The target was a nucleotidyltransferase from unclassified Eubacteriales.

Target sequence, possibly a single domain: MNSTIILNTIKKYRNNFIEYGISKIGLFGSYINDSNNEESDIDILIKFEEGKKNFDNYISIKFLLEDIFNKKVDLVDEDCIREELKYSILGSVMYV

Starting nanobody, numbered sequentially rather than by an antibody scheme: EVQLVESGGGLVQAGGSLRLSCVASGIKDGIGAMAWYRQPPGNERDWVATIGSRETAYADSVKGRFTVSRDNAKNTLYLQMNSLEPEDTATYYCWDFRNIIWGQGTLVTVSS

Here is the predicted structure of the unmutated complex.
Amino acid sequence: MNSTIILNTIKKYRNNFIEYGISKIGLFGSYINDSNNEESDIDILIKFEEGKKNFDNYISIKFLLEDIFNKKVDLVDEDCIREELKYSILGSVMYV
Amino acid sequence: EVQLVESGGGLVQAGGSLRLSCVASGIKDGIGAMAWYRQPPGNERDWVATIGSRETAYADSVKGRFTVSRDNAKNTLYLQMNSLEPEDTATYYCWDFRNIIWGQGTLVTVSS
């Protein structure tokens, strides 16, 4: 499984992301850097629409993505990125 | 095309047990991630439990008492409810994350 396959698969579920209040979704981490293996988690960056950030929407996106990929997904909120990681993540992310 | 039908609700005394079922029809590749929600009378719908391909999660109020499970061969989601309390009285709904669809609900009433 490579970054192109992951990104194209995510595109198929656009209506689900709208339902769960997601305005932006992208891939970063080992799958973008070609350092992934079979044990690698999928690192996903999301941004919620204004007023849509809540536990219910967060858990819905996490379970949906893990179901789609049958792999652990590390879900990172764009608005909550630690300052020291911000340039690294945002500079490498591939948005859908 | 996808439909979810809950069943198994009813009247039960506090301390009792009940098992709810949610049968999915129109599914071509088996059921994916699913959840149980409940709506107490006069209140908003609350999350109860979620089952996905890798893990399950439970609301704190039901941990240790409720167990979510599924039978992919029958496209059926289950909720085993033990040690029921009057506060568990609600209409219980199943939810399909992929198909963005609710079931019709099944009423559970727990009497003291």

All structures and binding effects described here were predicted by computation, not measured.

## Trial 1: Positions 32, 55 and 100

Predicted binding after Gly32Lys + Glu55Asp + Ile100Val was sharply reduced. The binder's Glu55 had rested against target Phe63, and its Ile100 against target Asn15, Asn16 and Glu19. The variant could not be placed reliably on the target, leaving the cause unclear. The starting design remained the incumbent, the best so far.

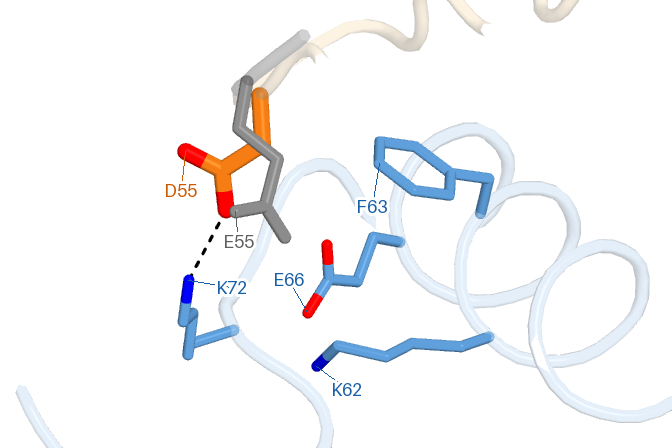
Glu55Asp near target Lys62, Phe63, Glu66 and Lys72, with the old side chain gray, the new one orange and target residues blue. The close-ups each come from a single predicted structure, whose polar contacts are dashed; the text goes by what most predictions agree on, which may be fewer bonds.

## Trial 2: Positions 32 and 55

When Gly32Arg + Glu55Arg went into the binder, predicted affinity fell. The arginines formed salt bridges with target Asp67 and Glu66, respectively, but Arg55 also approached the positive target Lys62. Binder Ala33 lost its packing against target Phe63 and its backbone hydrogen bond to Asp67. Such losses may have outweighed the new charge pairs, and the incumbent stayed.

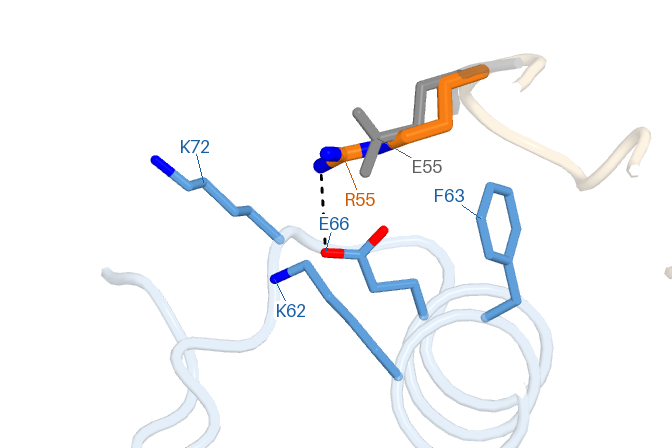
Glu55Arg with target Lys62, Phe63, Glu66 and Lys72.

## Trial 3: Positions 31 and 53

With Ile31Gly + Ser53Arg, the target was expected to be held more weakly. Neither residue at binder position 31 made lasting contact. In CDR2, Ser53 had hydrogen-bonded to the backbone of target Glu66, whereas Arg53 reached Asp67 and Asn70, adding a salt bridge to the former. These favorable-looking contacts did not explain the decline, and the pair was dropped.

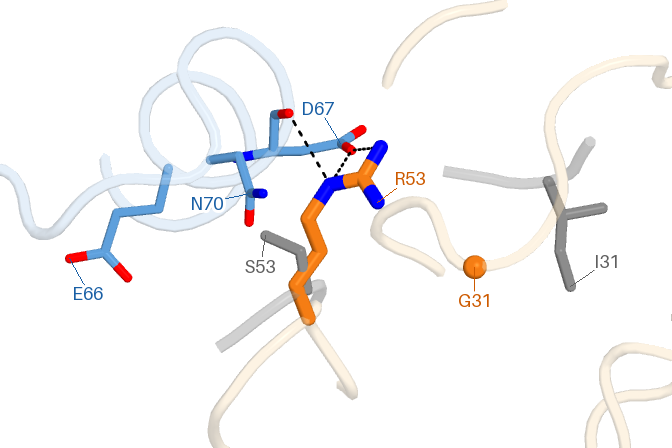
Ser53Arg and Ile31Gly, shown with target Glu66, Asp67 and Asn70.

## Trial 4: Positions 51 and 55

The modelled outcome of Ile51Leu + Glu55Gly was essentially no change. Removing the binder's glutamate ended both its packing against target Phe63 and its close approach to the like-charged Glu66, while Leu51 made no stable contact. Binder Tyr37 let go of target Asp56, but CDR3 gained packing against target Phe63 and Leu64. Gains and losses perhaps cancelled, and the incumbent was retained.

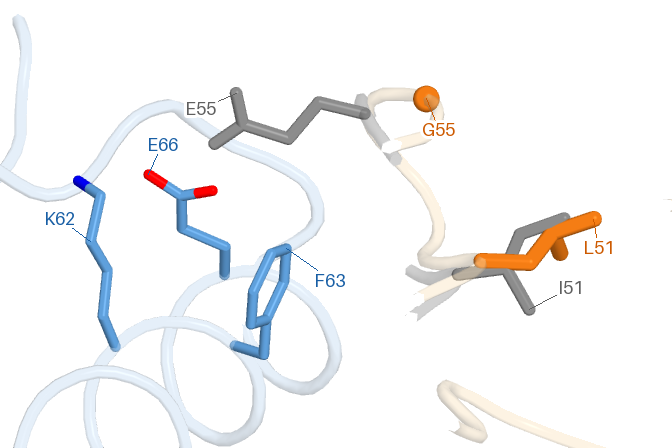
Glu55Gly and Ile51Leu, shown with target Lys62, Phe63 and Glu66.

## Trial 5: Positions 32, 53 and 100

Computed binding after Gly32Tyr + Ser53Gly + Ile100Leu was reduced. The new tyrosine lay against target Asp67, but the glycine gave up the hydrogen bond to target Glu66. The leucine kept target Asn16 and Glu19 while losing Asn15. Either loss could have mattered, and none of the three substitutions was kept.

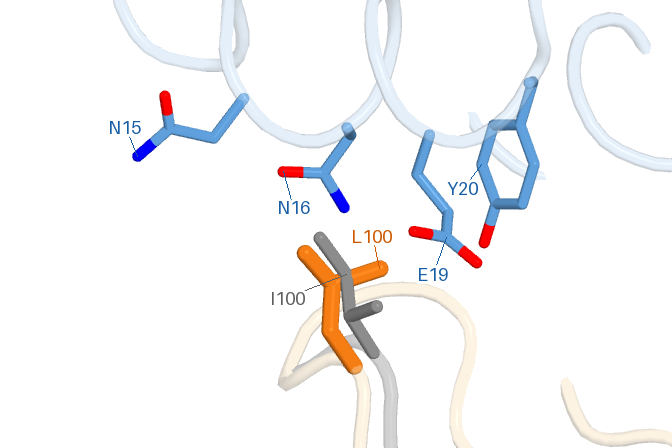
Ile100Leu beside target Asn15, Asn16, Glu19 and Tyr20.

## Trial 6: Position 100

When Ile100Arg alone entered CDR3, predicted affinity fell steeply. Arginine might seem a natural partner for target Glu19, yet no dependable model of the complex emerged. The compact, branched isoleucine probably fitted against target Asn15, Asn16 and Glu19 in a way that a long, charged side chain could not. Ile100 stayed.

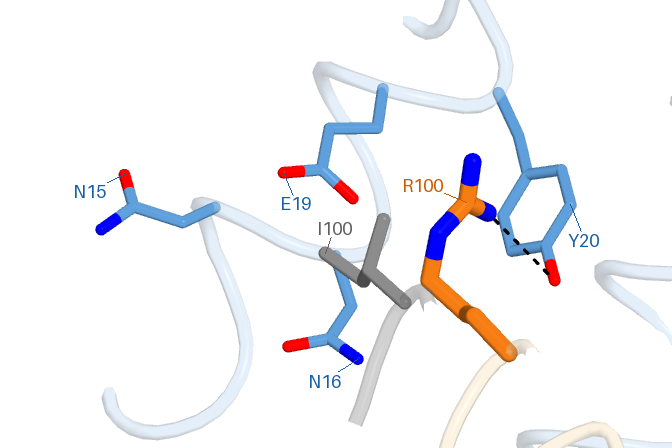
Ile100Arg beside target Asn15, Asn16, Glu19 and Tyr20.

## Trial 7: Position 55

With Glu55Arg alone, the target was expected to be held about equally tightly. Packing against target Phe63 persisted, and repulsion from target Glu66 became a salt bridge. However, the arginine sat near target Lys62, and binder Ser53 lost its hydrogen bond, so one strain apparently replaced another. The incumbent stood, and the comparison suggested that Gly32Arg had contributed to the decline in trial 2.

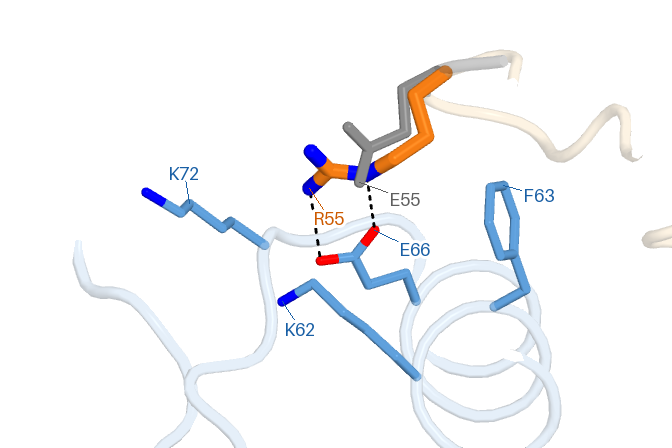
Glu55Arg among target Lys62, Phe63, Glu66 and Lys72.

## Trial 8: Positions 53, 54 and 100

The predicted outcome of Ser53Tyr + Arg54His + Ile100Lys was a large loss. The incumbent's Ser53 and Arg54 had engaged target Glu66, with Arg54 also reaching Lys71 and Lys72, but the variant had no trustworthy binding position to compare. A positive charge at binder position 100 echoed trial 6, though the lysine could not be singled out. All three were discarded.

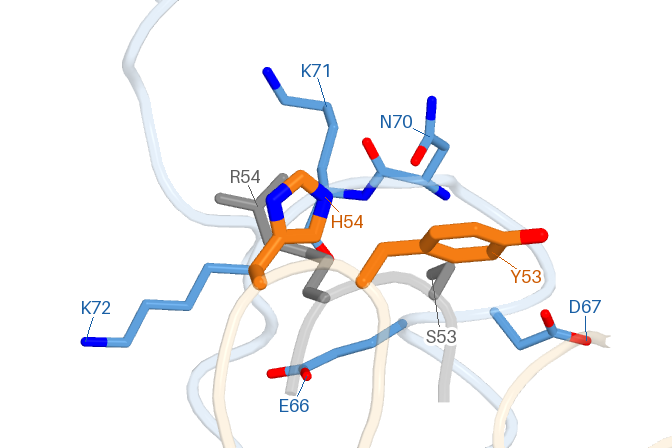
Arg54His and Ser53Tyr with target Glu66, Asp67, Asn70, Lys71 and Lys72.

## Trial 9: Positions 52 and 54

Modelled binding after Gly52His + Arg54Asn was reduced. The histidine pressed against target Phe63 and Glu66, and binder Glu55 gained a salt bridge to target Lys72. The short asparagine, however, kept none of the arginine's contacts, and binder Ala33 and Tyr37 lost packing against target Phe63 and Asp56, respectively. The added bulk may have shifted the binder, and the incumbent was kept.

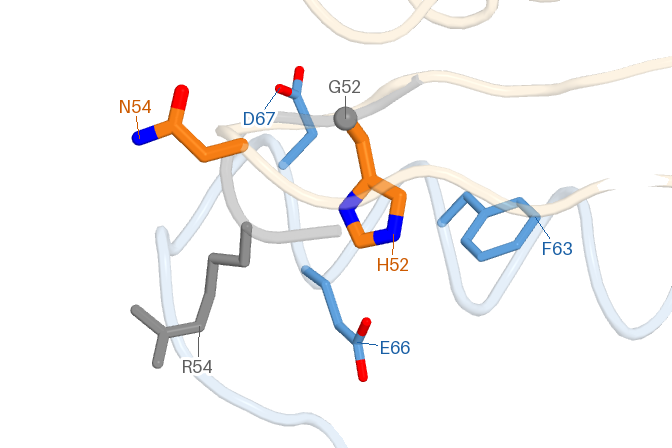
Arg54Asn and Gly52His with target Phe63, Glu66 and Asp67, the old binder laid onto the new pose.

## Trial 10: Position 32

When Gly32Ala was put into CDR1, predicted affinity fell. Like the glycine, the alanine only grazed target Asp67, but binder Arg98 lost its hydrogen bond to that residue's backbone. In this background, the added methyl group seemed to disturb a neighboring contact while offering nothing in return. Gly32 stayed.

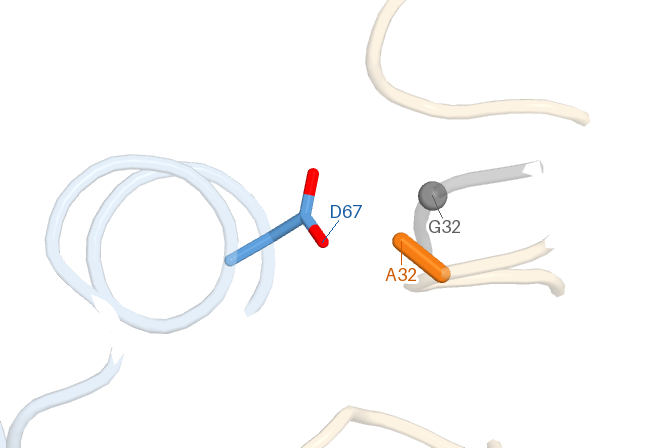
Gly32Ala next to target Asp67.

## Trial 11: Positions 32, 55 and 99

With Gly32Ser + Glu55Gln + Asn99Asp, a weaker hold on the target was expected. The glutamine preserved packing against target Phe63 without repelling Glu66, while the serine and aspartate made little or no contact. Binder Ser53 switched its hydrogen bond from target Glu66 to Asp67, and binder Arg98 lost both its salt bridge and its hydrogen bond to Asp67. That loss plausibly dominated, and the set was dropped.

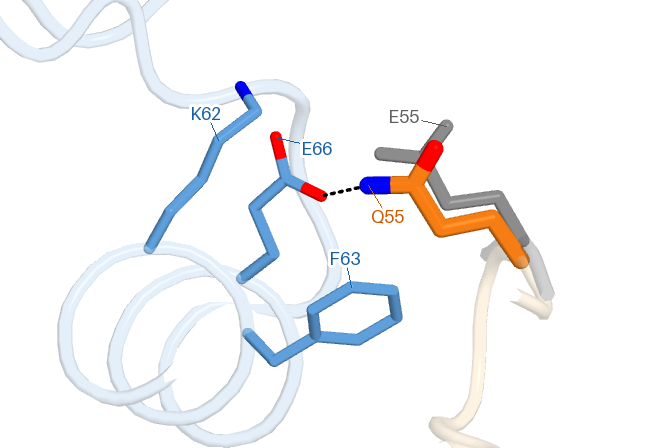
Glu55Gln with target Lys62, Phe63 and Glu66.

## Trial 12: Positions 51 and 53

The computed outcome of Ile51Val + Ser53Asp was a loss. Valine, like isoleucine, merely brushed target Phe63. The aspartate replaced a hydrogen bond to target Glu66 with a negative charge near target Asp67, and binder Tyr37 again parted from target Asp56. Repulsion on this acidic patch was a likely contributor, and the incumbent stood.

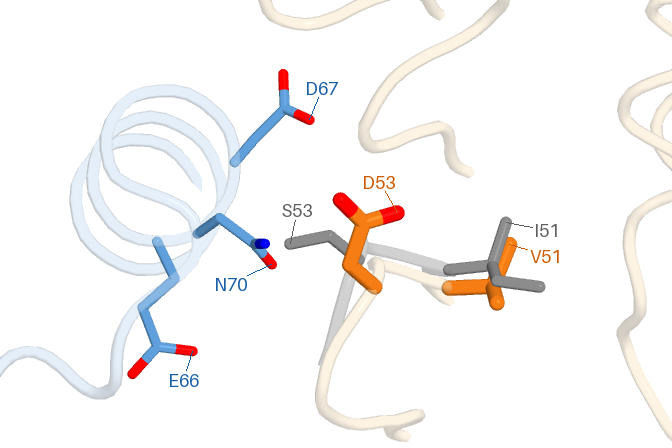
Ser53Asp and Ile51Val, shown with target Glu66, Asp67 and Asn70.

## Trial 13: Positions 31 and 97

Predicted binding after Ile31Gly + Phe97Lys was greatly improved. In CDR3, Lys97 kept the phenylalanine's backbone hydrogen bonds to target Asn16 and Tyr20 and its packing against Ser60. It added a salt bridge to target Asp56, a hydrogen bond to Ser60 and packing against Tyr20. An amine on a long, flexible stem apparently suited this polar site better than a ring.

Gly31 only skimmed target Asp67, which binder Ala33 released, while binder Thr50 and Ala57 gained contact with target Ile59. The contacts pointed to the lysine, although this trial did not separate the two substitutions. Both passed into the new incumbent.

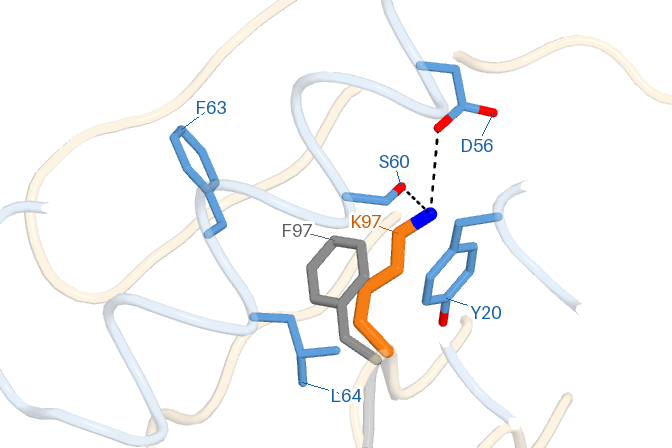
Phe97Lys among target Tyr20, Asp56, Ser60, Phe63 and Leu64.

## Trial 14: Positions 51 and 55

When Ile51Met + Glu55Met went into that incumbent, predicted affinity fell sharply. Both original residues had bordered target Phe63, an apparently reasonable neighbor for methionine. The variant gave no credible bound arrangement, however, so contacts could not explain the result. Neither substitution was kept.

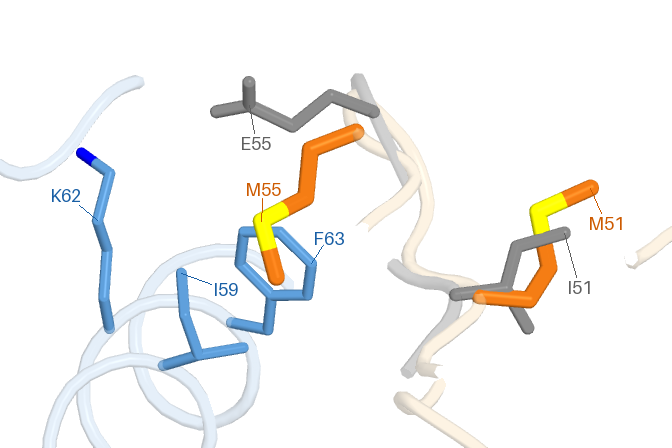
Glu55Met and Ile51Met with target Ile59, Lys62 and Phe63, the variant laid onto the earlier design's pose.

## Trial 15: Position 100

With Ile100Asn, the target was expected to be held far more weakly. The polar asparagine lost all of the isoleucine's packing against target Asn15, Asn16 and Glu19, and binder Trp95 and Lys97 lost side-chain contact with target Tyr20. Ile100, which stayed, therefore seemed to seat this part of CDR3. Since variants carrying valine or leucine had also declined, albeit with other substitutions, its exact shape may have mattered too.

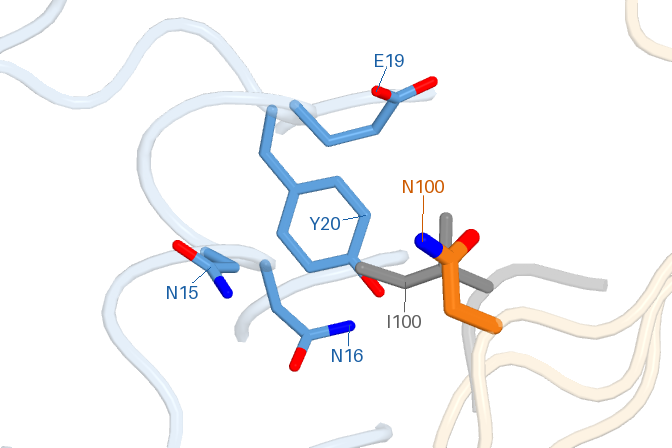
Ile100Asn beside target Asn15, Asn16, Glu19 and Tyr20.

## Trial 16: Position 53

The predicted outcome of Ser53Arg was an improvement. The serine now only grazed target Glu66 and Asp67. The arginine formed a salt bridge with Asp67, hydrogen-bonded to its backbone and lay against both it and target Asn70, and the variant became the incumbent.

The same arginine contacts had accompanied a decline in trial 3, whose variant differed from this one only in lacking Phe97Lys. Lys97 thus appeared to provide the setting in which Arg53 could help.

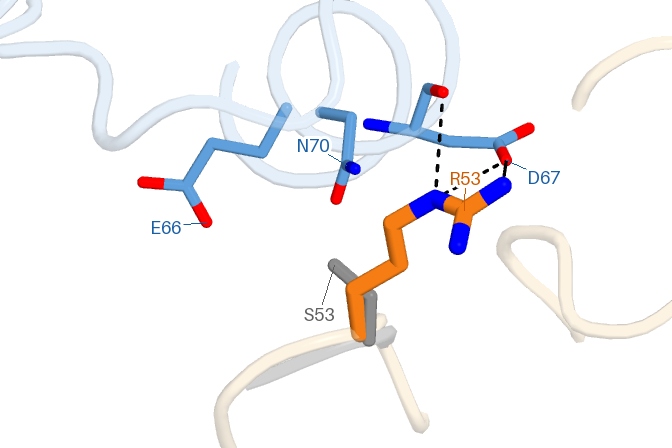
Ser53Arg with target Glu66, Asp67 and Asn70.

## Trial 17: Position 32

Modelled binding after Gly32Arg was essentially unchanged. The arginine reached farther than the glycine and rested against target Asp67, but formed no salt bridge. With binder Arg53 and Arg98 already nearby, another positive charge perhaps had little to add. The incumbent kept its glycine.

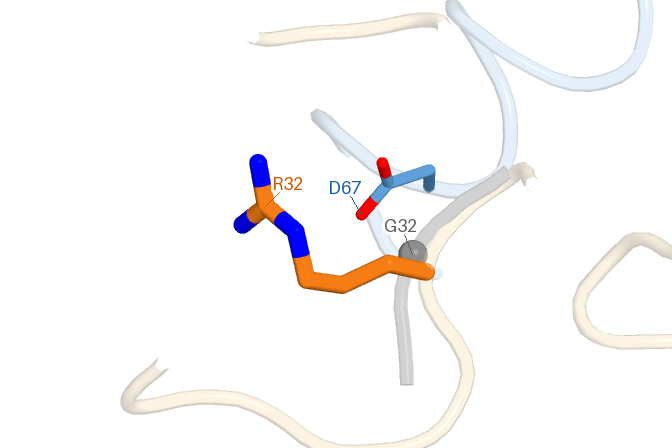
Gly32Arg next to target Asp67.

## Trial 18: Positions 32, 54 and 95

When Gly32Arg + Arg54Phe + Trp95Asn went into the binder, predicted affinity rose. Arg32 again rested against target Asp67, while binder Arg53 lost its packing there but kept the salt bridge. Arg54 had by now touched only target Lys72, whereas Phe54 spread across Glu66, Asn70, Lys71 and Lys72. A neutral ring can lie along lysine's hydrocarbon stem without repelling its charge.

Asn95 gave up the tryptophan's contacts with target Glu19 and Tyr20. Phe54 offered the most visible explanation for the gain, but neither it nor Asn95 was tested alone. All three substitutions were carried forward.

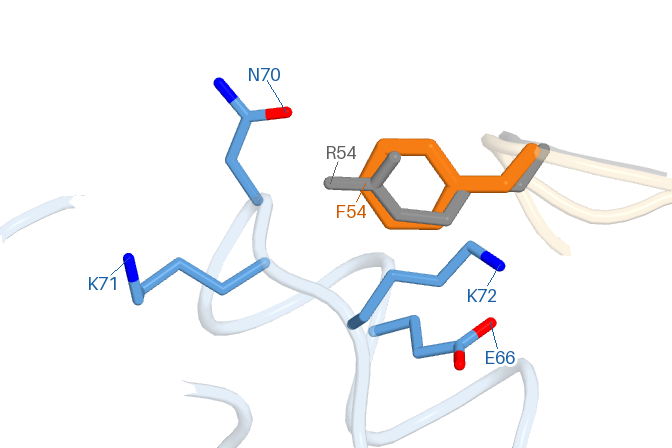
Arg54Phe with target Glu66, Asn70, Lys71 and Lys72.

## What the predictions favored

The best design overall carried Ile31Gly + Gly32Arg + Ser53Arg + Arg54Phe + Trp95Asn + Phe97Lys. Its interface was modelled with confidence, and its predicted binding was far better than that of the starting design.

Final sequence: EVQLVESGGGLVQAGGSLRLSCVASGIKDGGRAMAWYRQPPGNERDWVATIGRFETAYADSVKGRFTVSRDNAKNTLYLQMNSLEPEDTATYYCNDKRNIIWGQGTLVTVSS

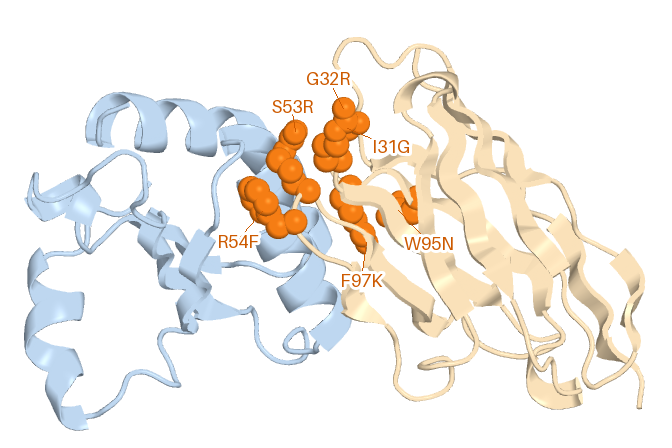
The whole final complex, with the target pale blue, the binder pale orange and side chains that differ from the start as orange spheres.

The predictions favored positive side chains placed to reach particular target acids: binder Lys97 for Asp56, and binder Arg98 and, once Lys97 was present, Arg53 for Asp67. They favored isoleucine at binder position 100 against target Asn15, Asn16 and Glu19, and more tentatively an aromatic ring at position 54 against the target's Asn70 to Lys72 loop. Between these sites, the binder's small Ala33, Thr50 and Ala57 covered target Phe63 and Ile59, while its framework residues Tyr37 and Trp47 met target Asp56 and Phe55. None of those five was varied.

The predictions argued against charged or polar replacements for binder Ile100 and against changes that loosened Arg98 from target Asp67. An acid at binder position 53 and bulk at position 52 were also suspect, though each was tried only in combination. Extra positive charge alone at binder position 32 or 55 brought no predicted gain, so a new salt bridge was best judged together with its neighboring charges and the contacts it displaced.